# Shaping a nanobody against methylated-DNA--protein-cysteine methyltransferase

This site on avian (Neognathae) methylated-DNA--protein-cysteine methyltransferase mixes charged and greasy side chains along a helix, next to loops rich in serine and glycine. A binder has to cover the nonpolar surface without stranding polar groups away from water.

Target sequence: MASRLVPKVNSKQGESQCKEKHVVLLSPVGKLRISGCETGLHEIKLPKISVLPSGAESSAACEVCEGAEEMTEPLKQCTAWLHAYFCEPARTASLPVPAFHHPLLRRDSFTRQVLWTLLRDVKFGEAISYKQLADLAGNSRAARAVGGAMRSNPIPIIIPCHRVICSSGQSGNYGGGNLMKEWLLSHEKLQKEKLAY

Starting nanobody: QVQLVETGGGLVQPGGSLRLSCTASGFTSSLNIQYWVRQAPGKGLEWLSGIIGDDGYTSYARSVKGRFTISRDNAKNTLYLQMNSLQPDDTAVYFCVKLGFLEGEGSLYAYWGQGTQVTVSS

Predicted starting complex, target first:
């Protein structure tokens, strides 16, 4: 029976020097809680919401409301990217995607493969089924494992798990709830339609 | 031939009510995600309310929560927006939208109605 080796993050000084900082970004979907260090992003936490805000606050709703004085470079890139995503989607493609510093995105695994495939191949205003994403990630029979990868995504929105849907018309589960997922899909399609005219 | 047709717009006094309808035809298979959007004079598009899934899970923008109610009759392929306590700044063209997903193409697409005018004035 072969031992299962877990990939290591081989960084003695990275572990002792990984100082997590936090920012809160006010957005059209509520407060996004973002954490990261000098190496990269750790997590975006979505709010749980029962009411979505109107478009009346679209521009002003994309500003840092906590932690501005402690932002690392990955956190600055993340907040700039999210501001563009919500407020100026055409500009988002010209912005650097911040580096990630999370075991699921560094450790060699099918989950990592799925999350990177999703980031790379499923663009703004597009959607993909769980089965199609399993195919793209190299295992067409692994749709349940793709679902697990979506639930464990530490960097939602940037890694666009909201774009993975059931072909039955149900949007599926989402970390911020189905309301958030519906809004993100609708936002992207509405903005893409405006640009397509 | 996919179509969405809105009806029920018109002129109403402040504090009044209207019920918008949106009848869908020509859809064979799609996501069950539908929503209402409006565009006031000189403003951009504003999402108002959405409904998802066969069970009809609903959501509302803060600007309309408590005043507007989205509902759907699947047997008639008709989406509704009940609008109460209307105010002059609710004056806009109202659109219904239905999202679709073509699995073979891997694309999310939106169908839009032509829009119906709602005018709230004293």
């Amino acid at each position: 029976m072969a031992s299962r080796l877990v990939p290591k993050v081989n960084s003695k000084q990275g572990e002792s020097q990984c100082k997590e900082k936090h920012v809160v970004l006010l957005s059209p979907v509520g407060k996004l809680r973002i954490s990261g260090c000098e190496t990269g992003l750790h997590e975006i936490k979505l709010p749980k919401i029962s009411v979505l805000p109107s478009g009346a606050e679209s521009s002003a709703a994309c500003e840092v409301c906590e932690g501005a004085e402690e932002m690392t470079e990955p956190l600055k890139q993340c907040t700039a990217w999210l501001h563009a995503y919500f407020c100026e989607p055409a500009r988002t493609a010209s912005l650097p995607v911040p580096a990630f510093h999370h075991p699921l995105l560094r450790r060699d695994s099918f989950t990592r493969q799925v999350l990177w495939t999703l980031l790379r191949d499923v663009k703004f205003g597009e959607a993909i089924s769980y089965k199609q994403l399993a195919d793209l990630a190299g295992n067409s029979r692994a749709a349940r494992a793709v679902g697990g990868a979506m639930r464990s995504n530490p960097i939602p929105i940037i890694i666009p798990c909201h774009r993975v849907i059931c072909s039955s018309g149900q949007s599926g589960n989402y970390g911020g709830g189905n309301l958030m997922k519906e809004w993100l899909l609708s936002h992207e399609k509405l903005q893409k339609e405006k640009l397509a005219y | 031939q996919v179509q969405l047709v809105e009806t029920g717009g018109g002129l109403v006094q402040p504090g009044g009510s209207l019920r918008l309808s949106c009848t869908a035809s020509g859809f064979t298979s799609s996501l069950n995600i539908q929503y209402w959007v409006r565009q006031a004079p000189g403003k951009g598009l504003e999402w108002l309310s959405g409904i998802i899934g066969d069970d009809g899970y609903t959501s509302y923008a803060r600007s309309v929560k408590g005043r507007f109610t989205i509902s759907r009759d699947n047997a008639k392929n008709t989406l509704y927006l009940q609008m109460n306590s209307l105010q002059p700044d609710d004056t806009a063209v109202y659109f219904c939208v239905k999202l679709g997903f073509l699995e073979g193409e891997g694309s999310l697409y939106a169908y839009w109605g032509q829009g119906t005018q709602v005018t709230v004035s004293s």

All structures and outcomes here come from comparing computed models, with nothing measured. Numbering runs sequentially along each chain rather than by an antibody scheme. Each step mutates the incumbent, the best design so far.

## Step 1: Positions 32, 50, 54 and 106

The mutations are asparagine 32 to serine, glycine 50 to tyrosine, aspartate 54 to arginine and glycine 106 to threonine. The original residues, spread over all three CDRs, have no consistent target contact.

The prediction flags a possible affinity loss, and the starting design stays. The variant cannot be placed reliably, so contacts offer no explanation.

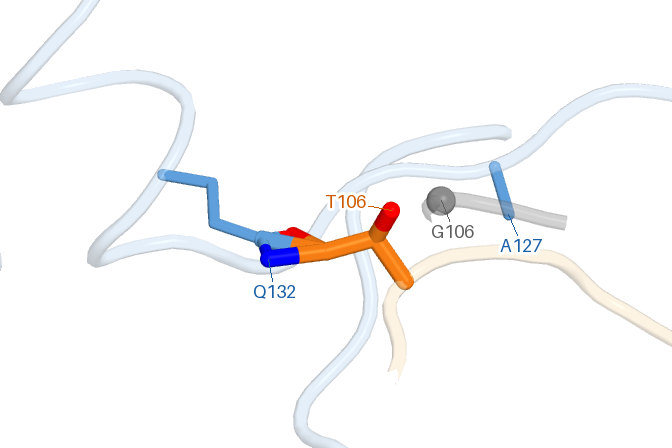
Glycine 106 to threonine, with the old residue gray, the new one orange, and target Ala127 and Gln132 blue. Throughout, dashed lines are the polar contacts of just the one model drawn; some don't hold up in repeat predictions, and the text doesn't count them.

## Step 2: Positions 32, 51 and 99

This step changes asparagine 32 to tyrosine, isoleucine 51 to histidine and leucine 99 to aspartate. Only Leu99, in CDR3, has a steady partner, target Lys189.

Think of the trio as a large predicted downgrade to binding, and it is dropped. No dependable pose emerges. Burying an aspartate may be costly even near lysine, though its effect is not isolated.

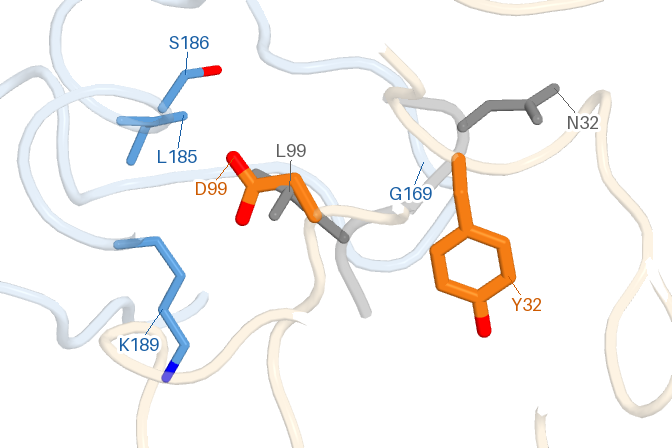
Leucine 99 to aspartate and asparagine 32 to tyrosine, overlaid on the earlier pose with target Gly169, Leu185 and Lys189.

## Step 3: Positions 31, 54, 99 and 101

The mutations are leucine 31 to asparagine, aspartate 54 to leucine, leucine 99 to phenylalanine and phenylalanine 101 to leucine. Leu31 touches target Ile165, Leu99 meets target Lys189, and Phe101 covers target Ala127, Ile128, Ser129 and Ile165.

Engineered into the incumbent, they greatly loosen predicted binding and are discarded. The pose is uncertain, perhaps because several packing residues change shape at once.

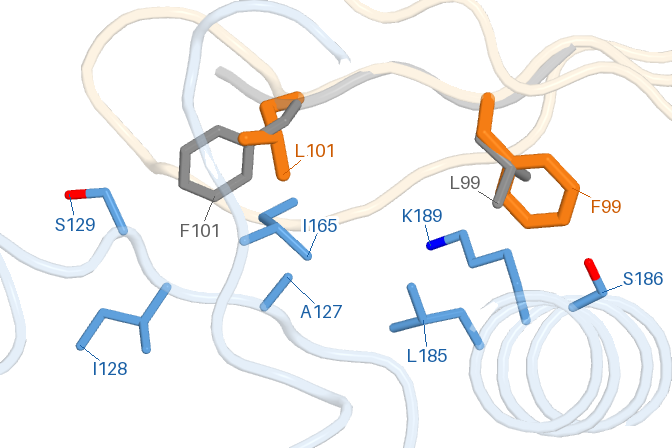
Phenylalanine 101 to leucine and leucine 99 to phenylalanine, overlaid on the earlier pose with target Ile128, Ile165 and Lys189.

## Step 4: Positions 33, 52, 109 and 110

This step changes isoleucine 33 to valine, isoleucine 52 to tyrosine, tyrosine 109 to valine and alanine 110 to aspartate. Both isoleucines rest on target Glu182. Ala110 lies against target Lys189, which Tyr109 only grazes.

The variant is predicted to be the stronger binder, and all four mutations carry forward. The pose shifts: Tyr52 in CDR2 meets target Leu179 and Trp183, while Val33 stays on target Glu182 and Asn32 gains a backbone hydrogen bond to it. Framework Leu45 and Trp47 reach target Leu195 and Tyr197, respectively. An aromatic ring plausibly suits the nonpolar helix patch, but no single mutation can take credit. Asp110 also lands near the like charge of target Glu193.

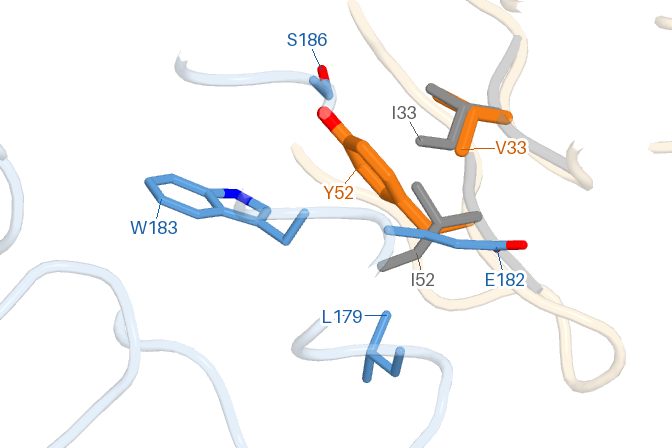
Isoleucine 52 to tyrosine and isoleucine 33 to valine, with the old binder overlaid on the new pose beside target Leu179, Glu182 and Trp183.

## Step 5: Position 57

The mutation is tyrosine 57 to alanine, in CDR2. The tyrosine touches target Leu52 and Leu179 and hydrogen-bonds to the former's backbone.

The model flags a possible affinity gain, and Ala57 joins the incumbent. It still touches target Leu179. In the framework, Val37 gains target Leu190, Leu45 trades target Leu195 for Glu193 and Lys194, and Trp47 leaves target Tyr197. Removing bulk may let the nanobody settle more comfortably.

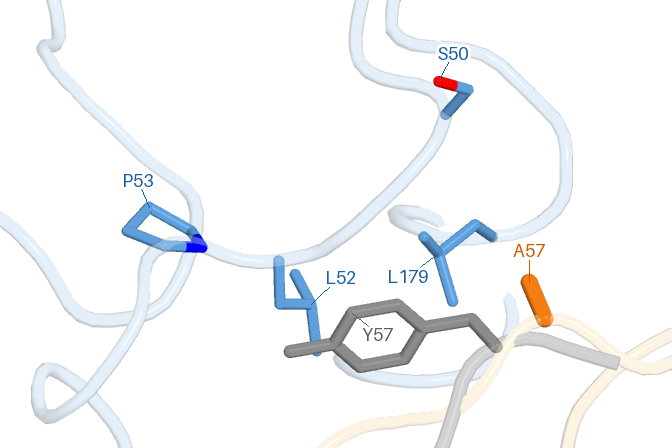
Tyrosine 57 to alanine, with target Leu52 and Leu179.

## Step 6: Position 107

The mutation is serine 107 to lysine, in CDR3. The serine hydrogen-bonds to the backbone of target Ala127.

Think of this as a large downgrade to modelled binding, so serine stays. Lys107 finds no lasting partner, and binder Leu31, Leu45 and Leu108 lose packing against target Ile165, Glu193 and Lys189, respectively. Beyond removing a bond, the long, charged side chain may unsettle the loop.

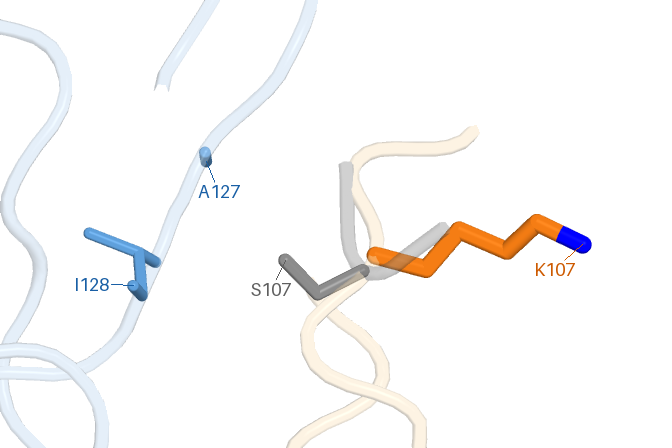
Serine 107 to lysine, with target Ala127 and Ile128.

## Step 7: Positions 59, 103 and 107

This step changes serine 59 to tyrosine, glutamate 103 to leucine and serine 107 to leucine. Ser59 touches target Leu52, Glu103 hydrogen-bonds to target Ser129 and Ser167, and Ser107 bonds to target Ala127.

Built into the incumbent, the mutations sharply loosen predicted binding and are dropped. No trustworthy pose remains. Leucine cannot replace the glutamate's hydrogen bonds, which is one possible cause.

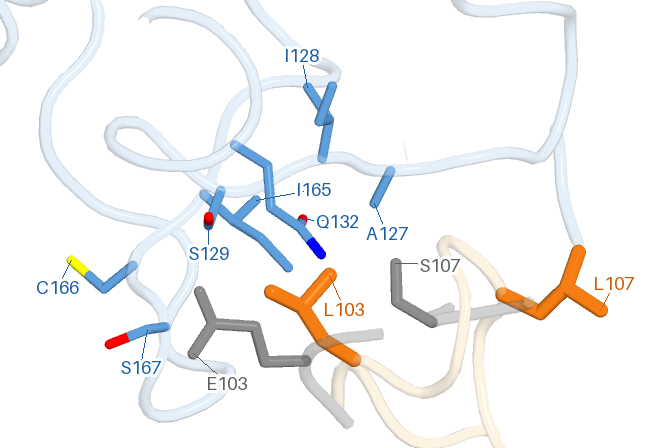
Glutamate 103 to leucine and serine 107 to leucine, with target Ala127, Ser129 and Ser167.

## Step 8: Positions 29, 30, 35 and 59

The mutations are serine 29 to leucine, serine 30 to lysine, tyrosine 35 to phenylalanine and serine 59 to arginine. Ser29 hydrogen-bonds to the backbone of target Ser168, and Ser30 brushes target Gly169. Tyr35 lies on target Ser186 and Leu190, and Ser59 on target Leu52.

The variant is computed to be much the weaker binder and is set aside. Its placement is unresolved, leaving the cause unclear.

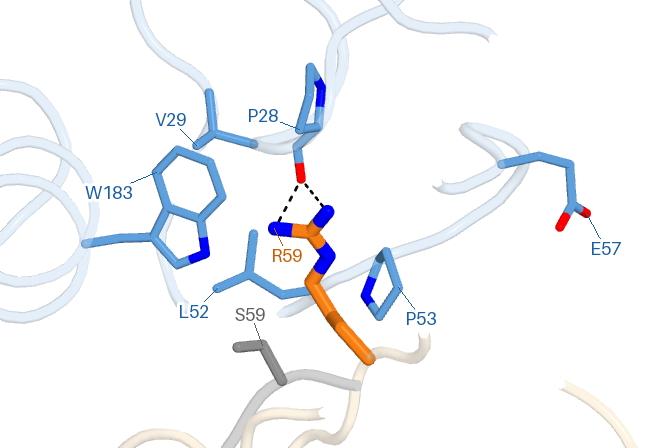
Serine 59 to arginine, with target Leu52, Pro53 and Trp183.

## Step 9: Positions 34, 54 and 110

This step changes glutamine 34 to methionine, aspartate 54 to lysine and aspartate 110 to isoleucine. Only Asp110 makes steady contact, lying against target Lys189 near target Glu193.

The prediction flags a possible affinity gain, and all three are kept. Ile110 packs against both target residues, while Met34 and Lys54 have no consistent partner. Binder Asn32 and Tyr35 gain hydrogen bonds to target Glu182 and Ser186, although some packing elsewhere is lost. Relief of charge repulsion is a likely contributor, but is not tested alone.

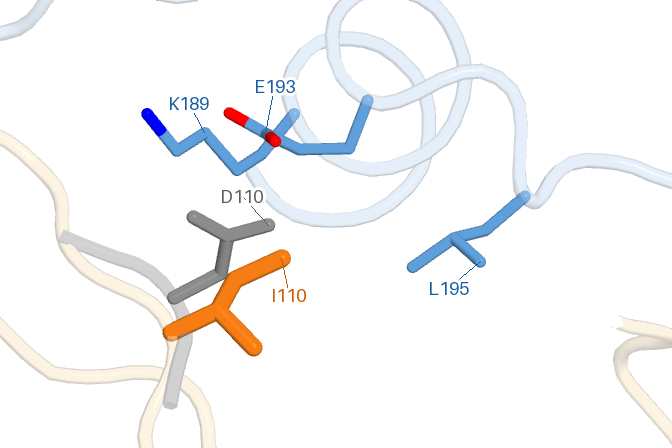
Aspartate 110 to isoleucine, with target Lys189, Glu193 and Leu195.

## Step 10: Positions 52, 53, 101 and 108

The mutations are tyrosine 52 to methionine, glycine 53 to lysine, phenylalanine 101 to tyrosine and leucine 108 to glutamine. Tyr52 covers the patch around target Trp183, and the Gly53 backbone bonds to target Glu182. Phe101 sits among target loop residues including Ile128 and Ile165, while Leu108 spans target Glu126, Ala127, Leu185 and Lys189.

Think of the set as a severe predicted downgrade to binding, leaving the incumbent in place. The model finds no convincing pose. Disturbing several well-packed positions together may be responsible.

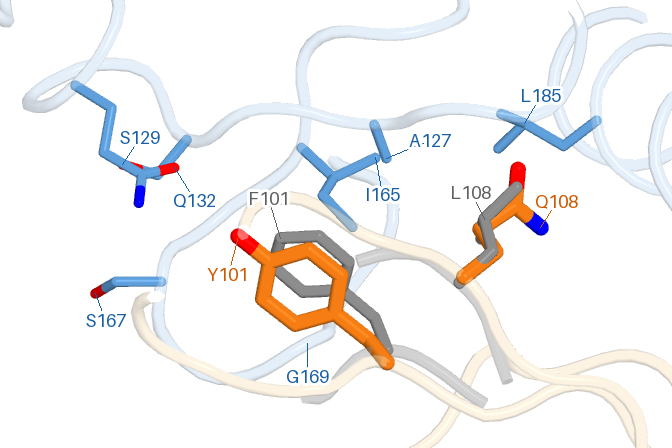
Phenylalanine 101 to tyrosine and leucine 108 to glutamine, with target Ala127, Ile165 and Leu185.

## Step 11: Position 35

The mutation is tyrosine 35 to methionine, in CDR1. The tyrosine hydrogen-bonds to target Ser186 and packs against it and target Leu190.

Engineered into the incumbent, methionine roughly preserves predicted binding, and tyrosine stays. Met35 keeps the Leu190 contact without the hydrogen bond, while binder Val33 gains a backbone bond to target Glu182. Nonpolar packing may be enough here.

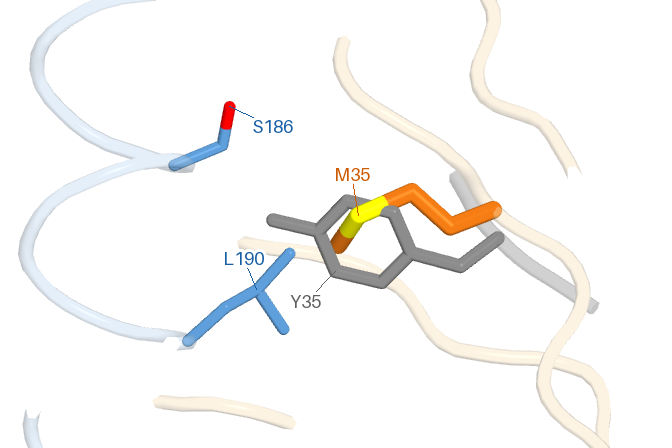
Tyrosine 35 to methionine, with target Ser186 and Leu190.

## Step 12: Position 107

The mutation is serine 107 to isoleucine. In this incumbent, the serine only skims target Ala127.

The variant is predicted to bind neither more strongly nor more weakly, and is not adopted. Ile107 makes no persistent contact. This suggests that lysine's charge or length mattered in step 6, although serine then also had a hydrogen bond to lose.

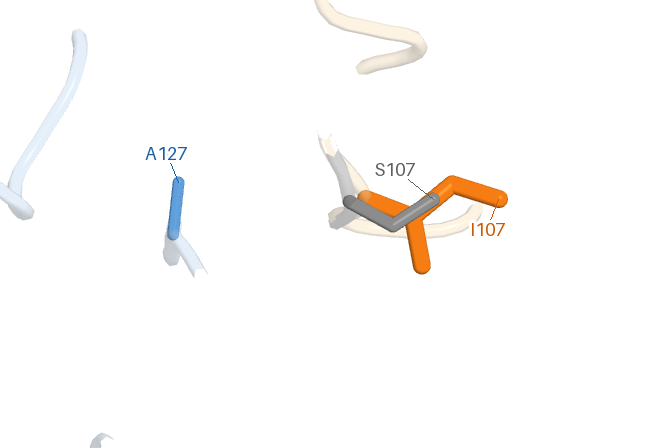
Serine 107 to isoleucine, with target Ala127.

## Step 13: Position 31

The mutation is leucine 31 to aspartate, in CDR1. The leucine rests on target Ser171.

The model flags a possible large affinity loss, so leucine stays. The variant has no well-defined pose. Aspartate probably gives up nonpolar packing and may also be repelled by nearby target Glu182.

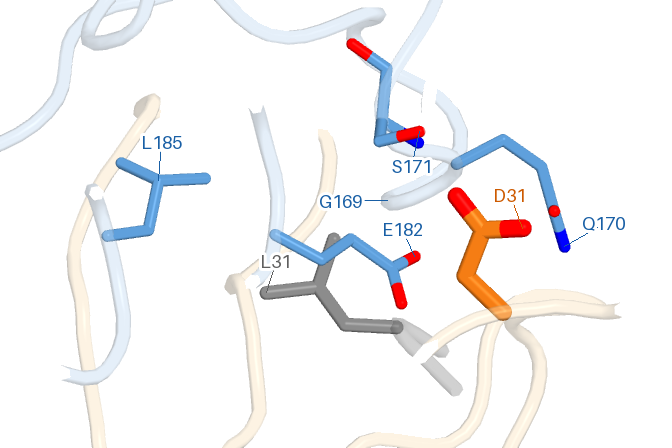
Leucine 31 to aspartate, overlaid on the earlier pose with target Ser171, Glu182 and Leu185.

## Step 14: Position 29

The mutation is serine 29 to tryptophan, in CDR1. The serine now makes only glancing contact with target Ser168 and Gly169.

Think of it as a predicted upgrade to binding, and it carries forward. Trp29 lies against target Ser168 and Gln170, with a backbone-to-backbone hydrogen bond to the latter. Binder Leu31 gains a similar bond to target Gly169, and Glu103 packs against target Gln132. The broad ring may hold the two loops together so that their backbones pair.

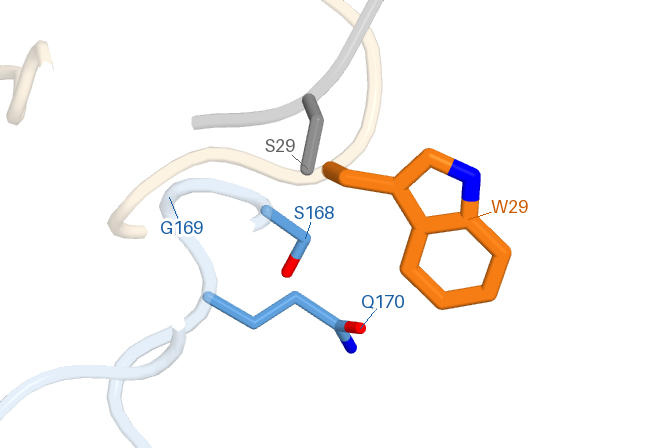
Serine 29 to tryptophan, with target Ser168, Gly169 and Gln170.

## Step 15: Position 35

The mutation is tyrosine 35 to proline. The tyrosine still bonds to target Ser186 and covers target Leu190.

Placed in the incumbent, proline greatly loosens modelled binding and is rejected. It hardly reaches Leu190, and binder Trp29 loses its packing on target Gln170. Since methionine manages without the hydrogen bond, lost packing or a distorted backbone is the likelier cause.

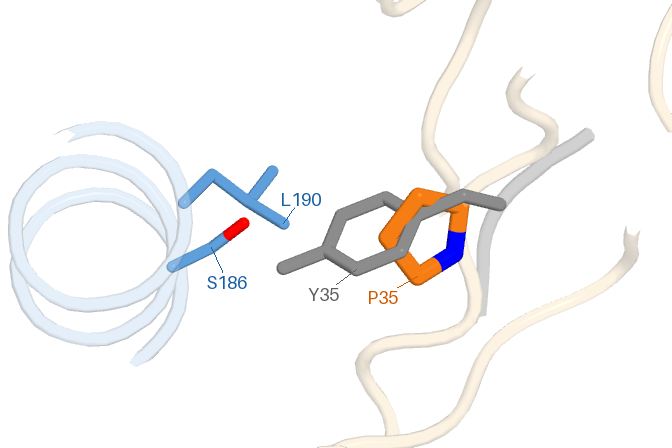
Tyrosine 35 to proline, with target Ser186 and Leu190.

## Step 16: Positions 29, 52, 57 and 99

This step changes tryptophan 29 to tyrosine, tyrosine 52 to lysine, alanine 57 to tryptophan and leucine 99 to glutamine. Trp29 touches target Ser168 and Gln170, Tyr52 and Ala57 share target Leu179, and Leu99 meets target Leu185, Ser186 and Lys189.

The variant is expected to be by far the weaker binder, and the incumbent stands. With no reliable pose, polar replacements at 52 and 99 and renewed bulk at 57 are only suspects.

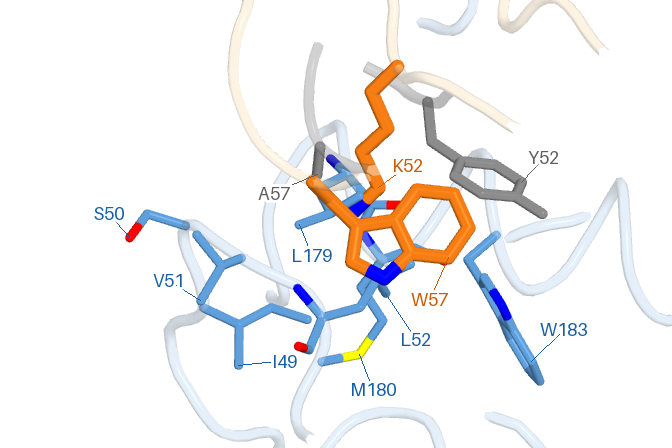
Tyrosine 52 to lysine and alanine 57 to tryptophan, overlaid on the earlier pose with target Leu52, Leu179 and Trp183.

## What the target wants from a binder

The best design is the incumbent from step 14, predicted to bind far better than the start. It carries Trp29, Val33, Met34, Tyr52, Lys54, Ala57, Val109 and Ile110.

Final sequence: QVQLVETGGGLVQPGGSLRLSCTASGFTWSLNVMYWVRQAPGKGLEWLSGIYGKDGATSYARSVKGRFTISRDNAKNTLYLQMNSLQPDDTAVYFCVKLGFLEGEGSLVIYWGQGTQVTVSS

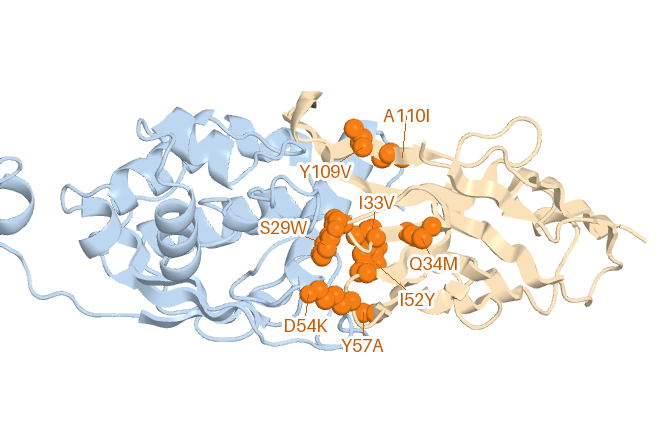
The whole final complex, with the target pale blue, the binder pale orange and side chains that differ from the start as orange spheres.

Along the target helix, the predictions favor nonpolar coverage: an aromatic at binder position 52, a small residue at 57, tyrosine or methionine at 35, and aliphatic side chains at 99, 108 and 110. Binder Asn32 and the Gly53 backbone supply hydrogen bonds to target Glu182, while framework Leu45, Trp47 and Trp112 cover the target's tail.

At the target loops, they favor binder Trp29 and Leu31 for packing and backbone pairing, Phe101 against target Ile128 and Ile165, and Glu103 bonding to target Ser129 and Ser167. The preferences at 29, 31, 35 and 57 rest on single mutations, whereas the rest are inferred from contacts and combined changes.

The predictions disfavor aspartate at 31, proline at 35, lysine at 107 and a bulky ring at 57. More tentatively, they argue against an acidic residue at 110, beside target Glu193, and against polar replacements for binder Leu99.